Side-chain replacements in a minibinder against a YabP family protein

The surface covered by the binder lay across several strands of a YabP family protein and their adjoining loops, where hydrophobic side chains sat among charged ones. The 94-residue binder met it mainly through its second and third helices. All structures and effects on binding described here came from computation, and none was measured.

Target sequence: MFGKSKRPKDTMSVKDMTRLDKRPLKYVTMRDPETYKEVRLGENGAVNIMDGDFVLVCLGRDVMRCDLSEVRVGELMNLSGITVKGIDKGTSKEMSVIAYFADKF

Starting binder sequence: SNEEGLNPEEKIILRAVRRRVGEAEEEMRQLIAAEVTEESIRRYLEIRDKSDELFSEVLRIKEKAENPDFRSYLMNVLMRFNDLYLNMPAAYVQ

In silico complex, binder last:
């Protein structure tokens, strides 16, 4: 299997998600569900896996925090980032965001 | 198609992006619908490589773009492209 590339996953397992811990992010965006416009939520961040939570952090603040057992995380083409969908603990509202890895640009 | 808020150069770029991505998407749809054969596997590999490069190119355009409307249109193109790419038959990936 040497040299074969992996295809992006539609939904990552909890095991796969925990491997993202401390992975650096260039920025995090969301798409407004009504207007479909991009909203920049933060820059210079990381994925943090802590206390049973999946967390997107930008400049030291939580942009999104979800229960690890309930969040859905998918991969972008070329493994350039992730899509994250779940109920944000800070707002108690469903969020759907795109996080771009810092090392892929 | 929606181009509201774009200057003429951005409109030209977005139209080209939509055309090129649309062509790749059509090839993907053909592969999703087709029987898996030695020929379709060769087409898959070619389309995969072209699509990975195209996705990366559009991402670089989006990264440099400052106009939020332009960035939004590019984001929507990328997400639709990614969703279709994920539907490729598992047999091709083996």
């Amino acid at each position: 299997m040497f040299g074969k590339s992996k295809r992006p996953k539609d939904t990552m397992s909890v095991k796969d998600m925990t491997r993202l811990d401390k992975r650096p992010l260039k920025y995090v965006t969301m798409r407004d569900p009504e207007t479909y416009k991009e909203v920049r939520l933060g820059e210079n961040g990381a994925v943090n896996i802590m206390d049973g939570d999946f967390v997107l952090v930008c400049l030291g603040r939580d942009v999104m925090r979800c229960d690890l057992s309930e969040v859905r995380v998918g991969e972008l083409m070329n493994l350039s980032g992730i899509t994250v969908k779940g109920i944000d603990k800070g707002t108690s509202k469903e969020m759907s965001v795109i996080a771009y890895f810092a090392d892929k640009f | 198609s929606n181009e509201e808020g774009l200057n003429p150069e951005e409109k030209i770029i977005l139209r080209a992006v939509r055309r090129r991505v649309g062509e790749a998407e059509e090839e993907m749809r053909q592969l999703i619908a087709a029987e898996v054969t030695e020929e379709s596997i060769r087409r898959y590999l070619e389309i995969r490589d072209k699509s990975d490069e195209l996705f990366s190119e559009v991402l670089r355009i989006k990264e440099k773009a400052e106009n939020p409307d332009f960035r939004s249109y590019l984001m929507n193109v990328l997400m639709r492209f990614n969703d279709l790419y994920l539907n490729m038959p598992a047999a091709y990936v083996q």

Each trial was compared with the parent sequence, meaning the best design up to that point, and replacements were carried forward only where stated.

(1) N76M with F81L, both in helix 3, was predicted to be severely damaging. N76 had hydrogen-bonded to target R31 and the backbone of target Y36, while F81 had rested against target M77. The variant could not be placed reliably. Methionine cannot reproduce the amide's bonds, but either replacement may have been responsible.

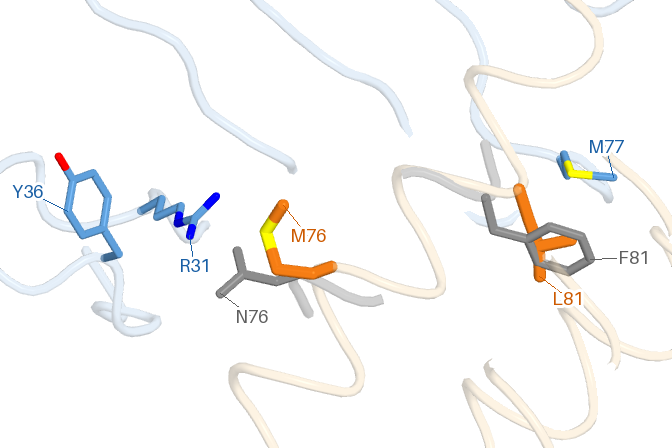
N76M and F81L near target R31, Y36 and M77, with old side chains in gray, new ones in orange and target residues in blue. The close-ups each come from a single predicted structure, whose polar contacts are dashed; the discussion ignores those that don't recur across predictions.

(2) F55I ranked far worse. In helix 2, the phenylalanine had lain against the target's hydrophobic loop residues L76 and M77. No dependable complex emerged, though a shorter, β-branched side chain would plausibly cover this patch less well than a ring.

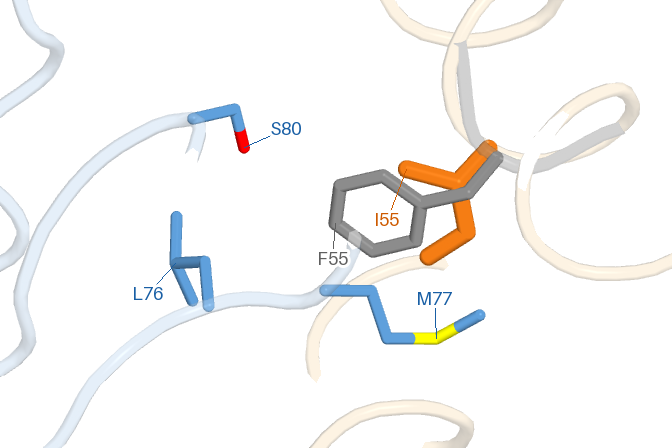
F55I, laid onto the earlier design's pose, beside target L76, M77 and S80.

(3) With D69Y, computed binding went down sharply. The helix 3 aspartate had formed a salt bridge with target K37, which neutral tyrosine cannot do. Lost charge or added bulk may account for the result, but the new arrangement was uncertain.

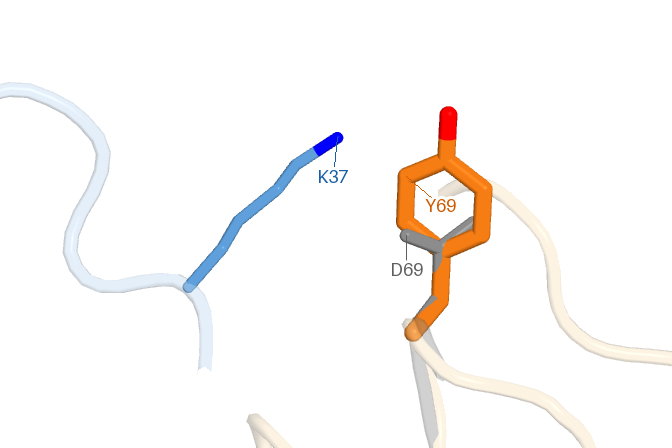
D69Y, superimposed on the earlier pose, beside target K37.

(4) The variant carrying F55L and V93W was predicted to bind far worse. F55 had contacted target L76 and M77, and V93, in the binder's terminal loop, had touched target R7. The model gave no trustworthy pose. A need for a ring at position 55 would fit, although the tryptophan may also have contributed.

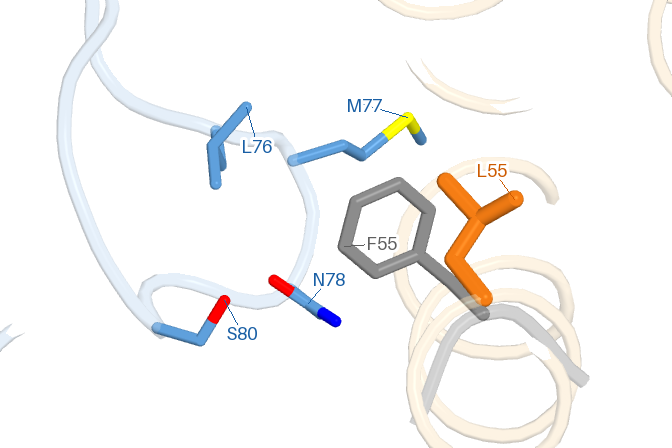
F55L with target L76, M77, N78 and S80.

(5) L86I together with Q94Y ranked worse. L86 in helix 3 had leaned on target P8, whereas the terminal Q94 had only grazed target M1. With the variant's placement unresolved, these contacts did not explain the decline.

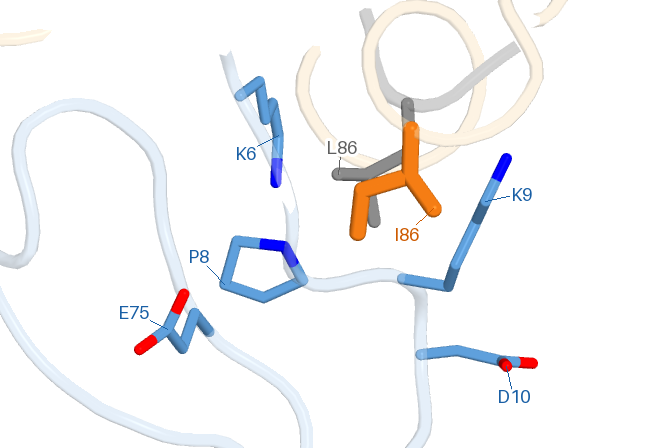
L86I among target K6, P8, K9, D10 and E75.

(6) Combining M75R and N82Y in helix 3 was predicted to be highly damaging. M75 had nestled against target R31, E38 and I98, and N82 had touched target L76 while hydrogen-bonding to the backbone of target M77. No pose was reliable. Repulsion from R31 and crowding at the loop were both possible causes.

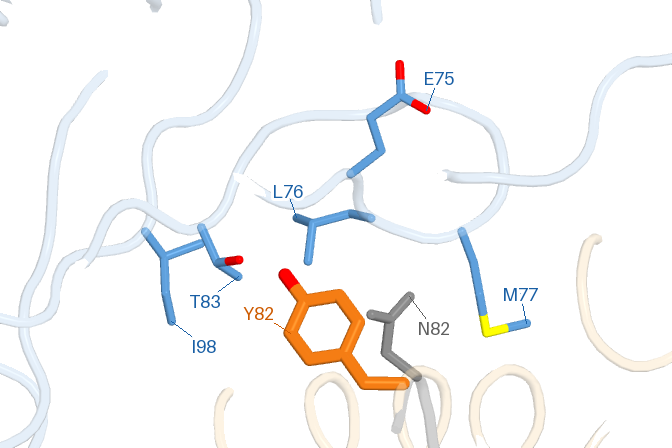
N82Y, overlaid on the earlier pose, near target E75, L76, M77 and T83.

(7) M79R sent computed binding steeply down. This helix 3 methionine had made hydrophobic contact with target I98. The bound geometry became uncertain, but a charged guanidinium group would probably be costly to bury against isoleucine.

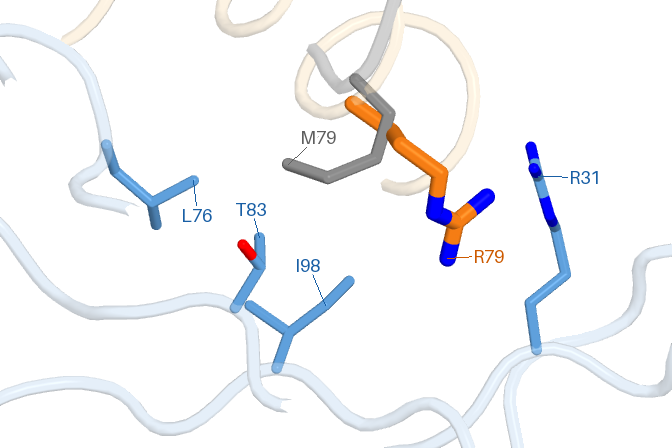
M79R, laid onto the earlier pose, with target R31, L76, T83 and I98.

(8) Y85W ranked far below the parent sequence. From helix 3, the tyrosine had contacted target P8 and M77. The larger indole may not have fitted the same space, although there was no credible pose in which to check this.

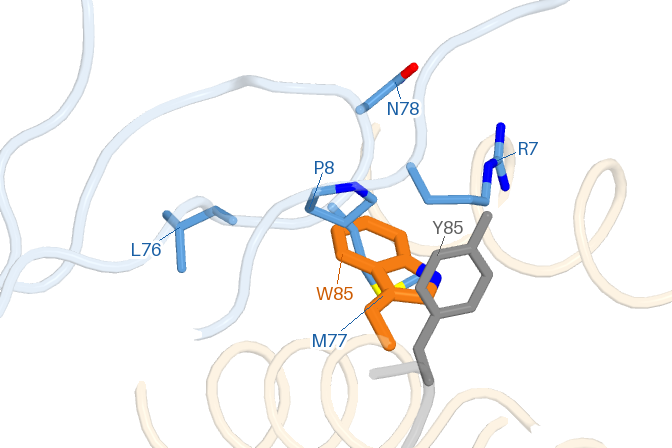
Y85W, superimposed on the earlier pose, near target R7, P8 and M77.

(9) The M75F variant was predicted to bind worse. Its position on the target was poorly defined, so the fate of the contacts with target R31, E38 and I98 was unknown. Flexible, uncharged methionine may suit this mixed strand surface better than a rigid ring.

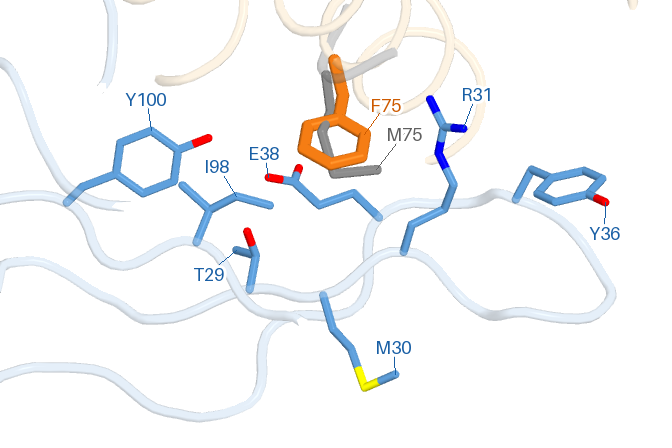
M75F facing target T29, R31, E38, I98 and Y100.

(10) D52S was predicted to be advantageous and entered the parent sequence. The helix 2 aspartate had pressed against target N78, whereas serine only brushed target M77 and N78. Elsewhere, binder V93 gained a backbone hydrogen bond to target R7. A small neutral residue may have avoided the cost of holding an unpaired carboxylate against the loop.

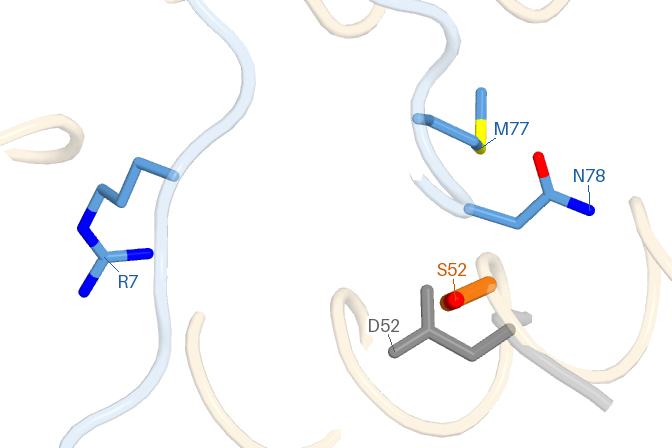
D52S with target R7, M77 and N78.

(11) Computed binding went down with F81I and L86F. Isoleucine kept little of the contact between F81 and target M77, while position 86, previously just skimming target K9, D10 and E75, now lay against target E75, L76 and M77. Binder S52 gained hydrogen bonding to target N78, and binder M75 reached target I98. However, binder F55 lost target L76 and N78, and binder Y85 lost target P8, suggesting that the repacking cost more than it returned.

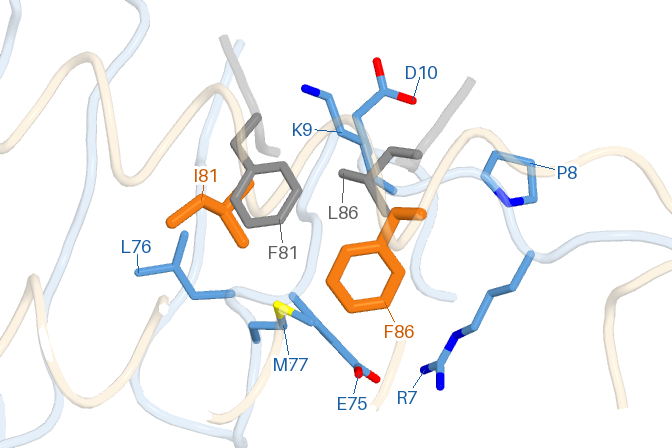
L86F and F81I near target K9, D10, E75, L76 and M77.

(12) K62R was predicted to be strongly damaging. The helix 2 lysine had hydrogen-bonded to target Y27 and paired with target E38. The variant had no reliable pose despite retaining the charge, so the size or geometry of lysine's ammonium group probably mattered.

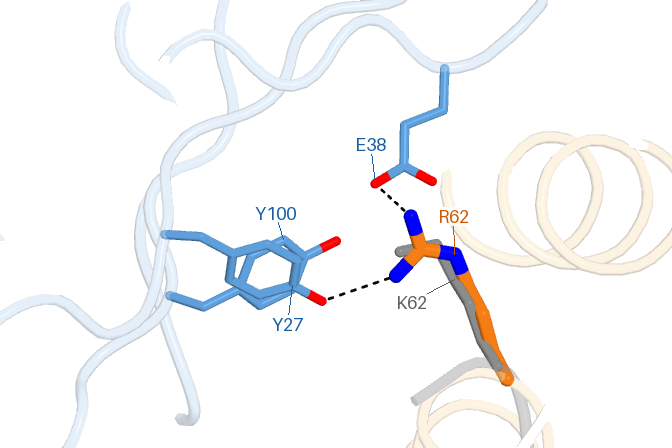
K62R beside target Y27, E38 and Y100.

(13) R71K with N82H ranked far worse. R71 in helix 3 had formed a salt bridge with target E38, albeit near the like-charged target R40, and lysine scarcely reached E38. Histidine still touched target L76 but lost the asparagine's packing and backbone hydrogen bond at target M77. Binder K62 also lost its bond to target Y27, and binder M75 exchanged target R31 for I98. Either replacement could have driven the decline.

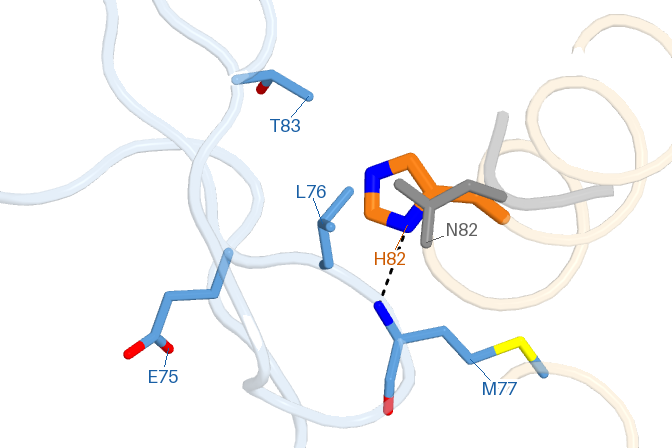
N82H with target E75, L76, M77 and T83.

(14) N82Y alone was predicted to bind far worse. Asparagine had fitted against target L76 and M77 and bonded to the M77 backbone, while the tyrosine variant could not be positioned with confidence. This site appeared to need a compact polar group.

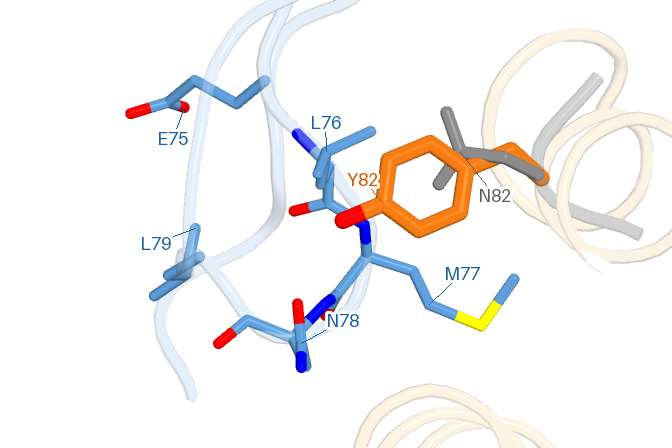
N82Y, overlaid on the earlier pose, along target E75, L76, M77 and N78.

(15) With F55Y, computed binding went up greatly, and the replacement was carried forward. Tyrosine preserved the ring's contacts with target L76, M77 and N78 and added a hydrogen bond to target Y100. Binder N76 gained packing against target Y36, although binder Y85 left target P8 and binder V93 lost its bond to target R7. The likely benefit was a hydroxyl that found a partner without disturbing the aromatic packing.

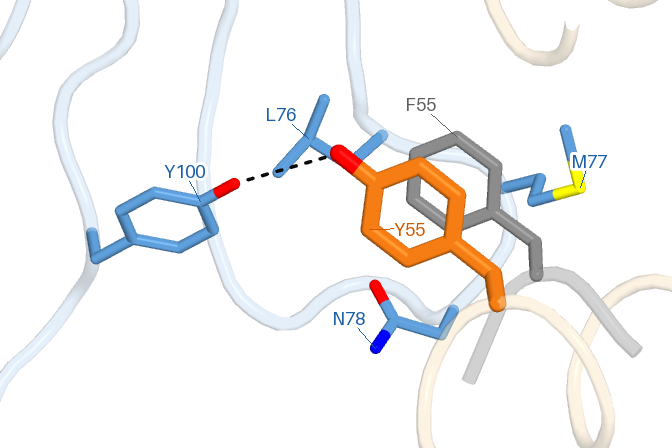
F55Y among target L76, M77, N78 and Y100.

(16) R80D and P89R together ranked better, and both joined the parent sequence. Neither helix 3 position had made a lasting contact, but D80 now formed a salt bridge with target R31, and R89 with target E75. In addition, binder D83 paired with target K85, binder N82 bonded to the target E75 backbone, and binder A90 met target K9. Binder L59 and M75 lost contact with target F105 and T29, respectively. Charge complementarity and removal of a helical proline may both have helped, but their shares could not be separated.

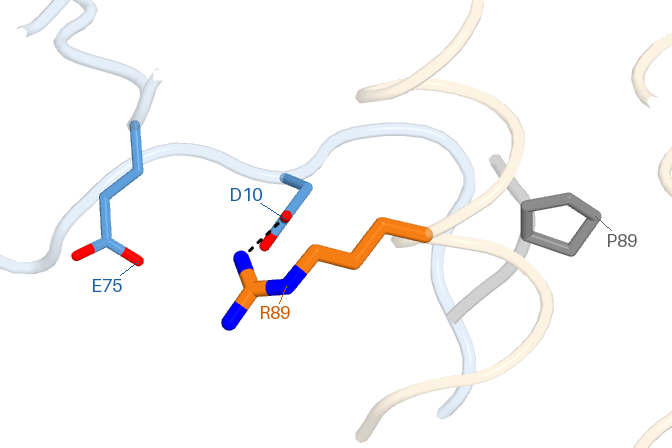
P89R, with the old binder laid onto the new pose, near target D10 and E75.

(17) S52R combined with N82Q was predicted to be damaging. Arginine kept the serine's hydrogen bond to the target M77 backbone but shifted its packing from target N78 to M77. Glutamine retained the bonds to the backbone of target E75 and M77 and the contact with L76, while trading packing on M77 for target T83. Binder Y55 lost its hydrogen bond to target Y100, perhaps because the longer side chains shifted the interface.

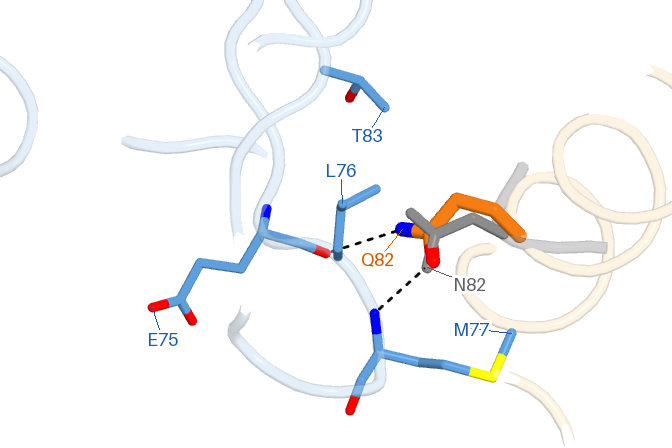
N82Q beside target E75, L76, M77 and T83.

(18) R89K was predicted to be tolerated, ranking about level with the parent sequence, which was retained. Lysine kept the salt bridge with target E75 and also touched and paired with target D10, while binder M79 gained contact with target S96. The additions brought no evident benefit, suggesting that either positive residue sufficed.

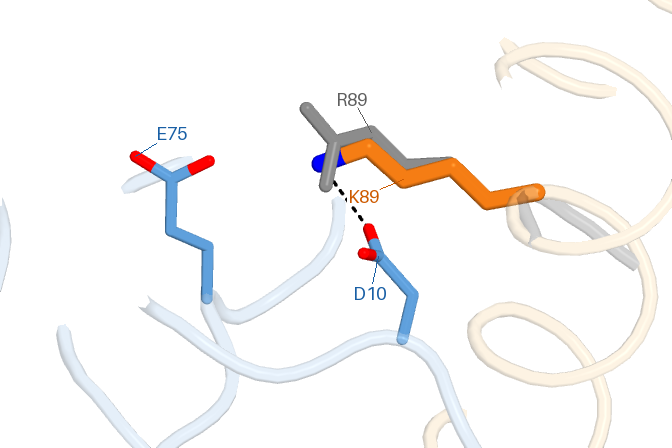
R89K with target D10 and E75.

The best design overall was that of trial 16, which carried D52S, F55Y, R80D and P89R. It ranked far better than the starting sequence, and its interface was predicted with confidence.

Final binder sequence: SNEEGLNPEEKIILRAVRRRVGEAEEEMRQLIAAEVTEESIRRYLEIRDKSSELYSEVLRIKEKAENPDFRSYLMNVLMDFNDLYLNMRAAYVQ

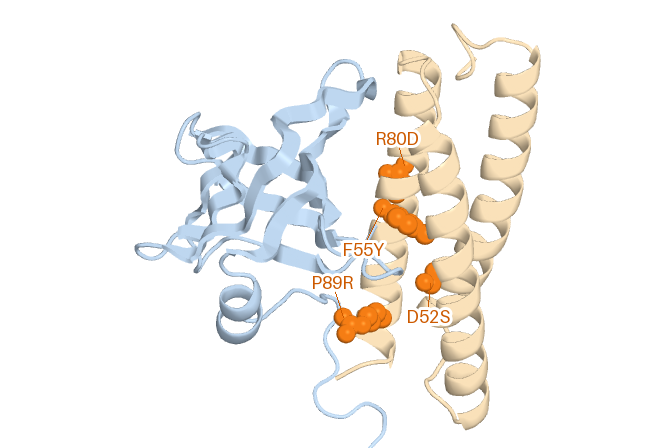
The whole final complex, with the target in pale blue, the binder in pale orange and side chains that differ from the start as orange spheres.

Taken together, the predictions favored a close fit around the target loop from L76 to N78. On the binder, this meant a small neutral serine at 52, a backbone-binding asparagine at 82 and an aromatic ring at 55, preferably tyrosine reaching target Y100. Binder F81 and Y85 covered target M77, and flexible methionines at 75 and 79 lay on the strands. Around this core, the preferred design matched the target's charges: binder K62 and R71 faced E38, binder D69, D80 and D83 faced K37, R31 and K85, and arginine or lysine at 89 faced E75.

The predictions disfavored isoleucine at 55, arginine at 62 or 79, rings at 69, 75 or 82, and a larger ring at 85. Changes at 71, 76, 81 and 86 also accompanied poorer rankings, but were tested only in pairs and so warranted less certainty.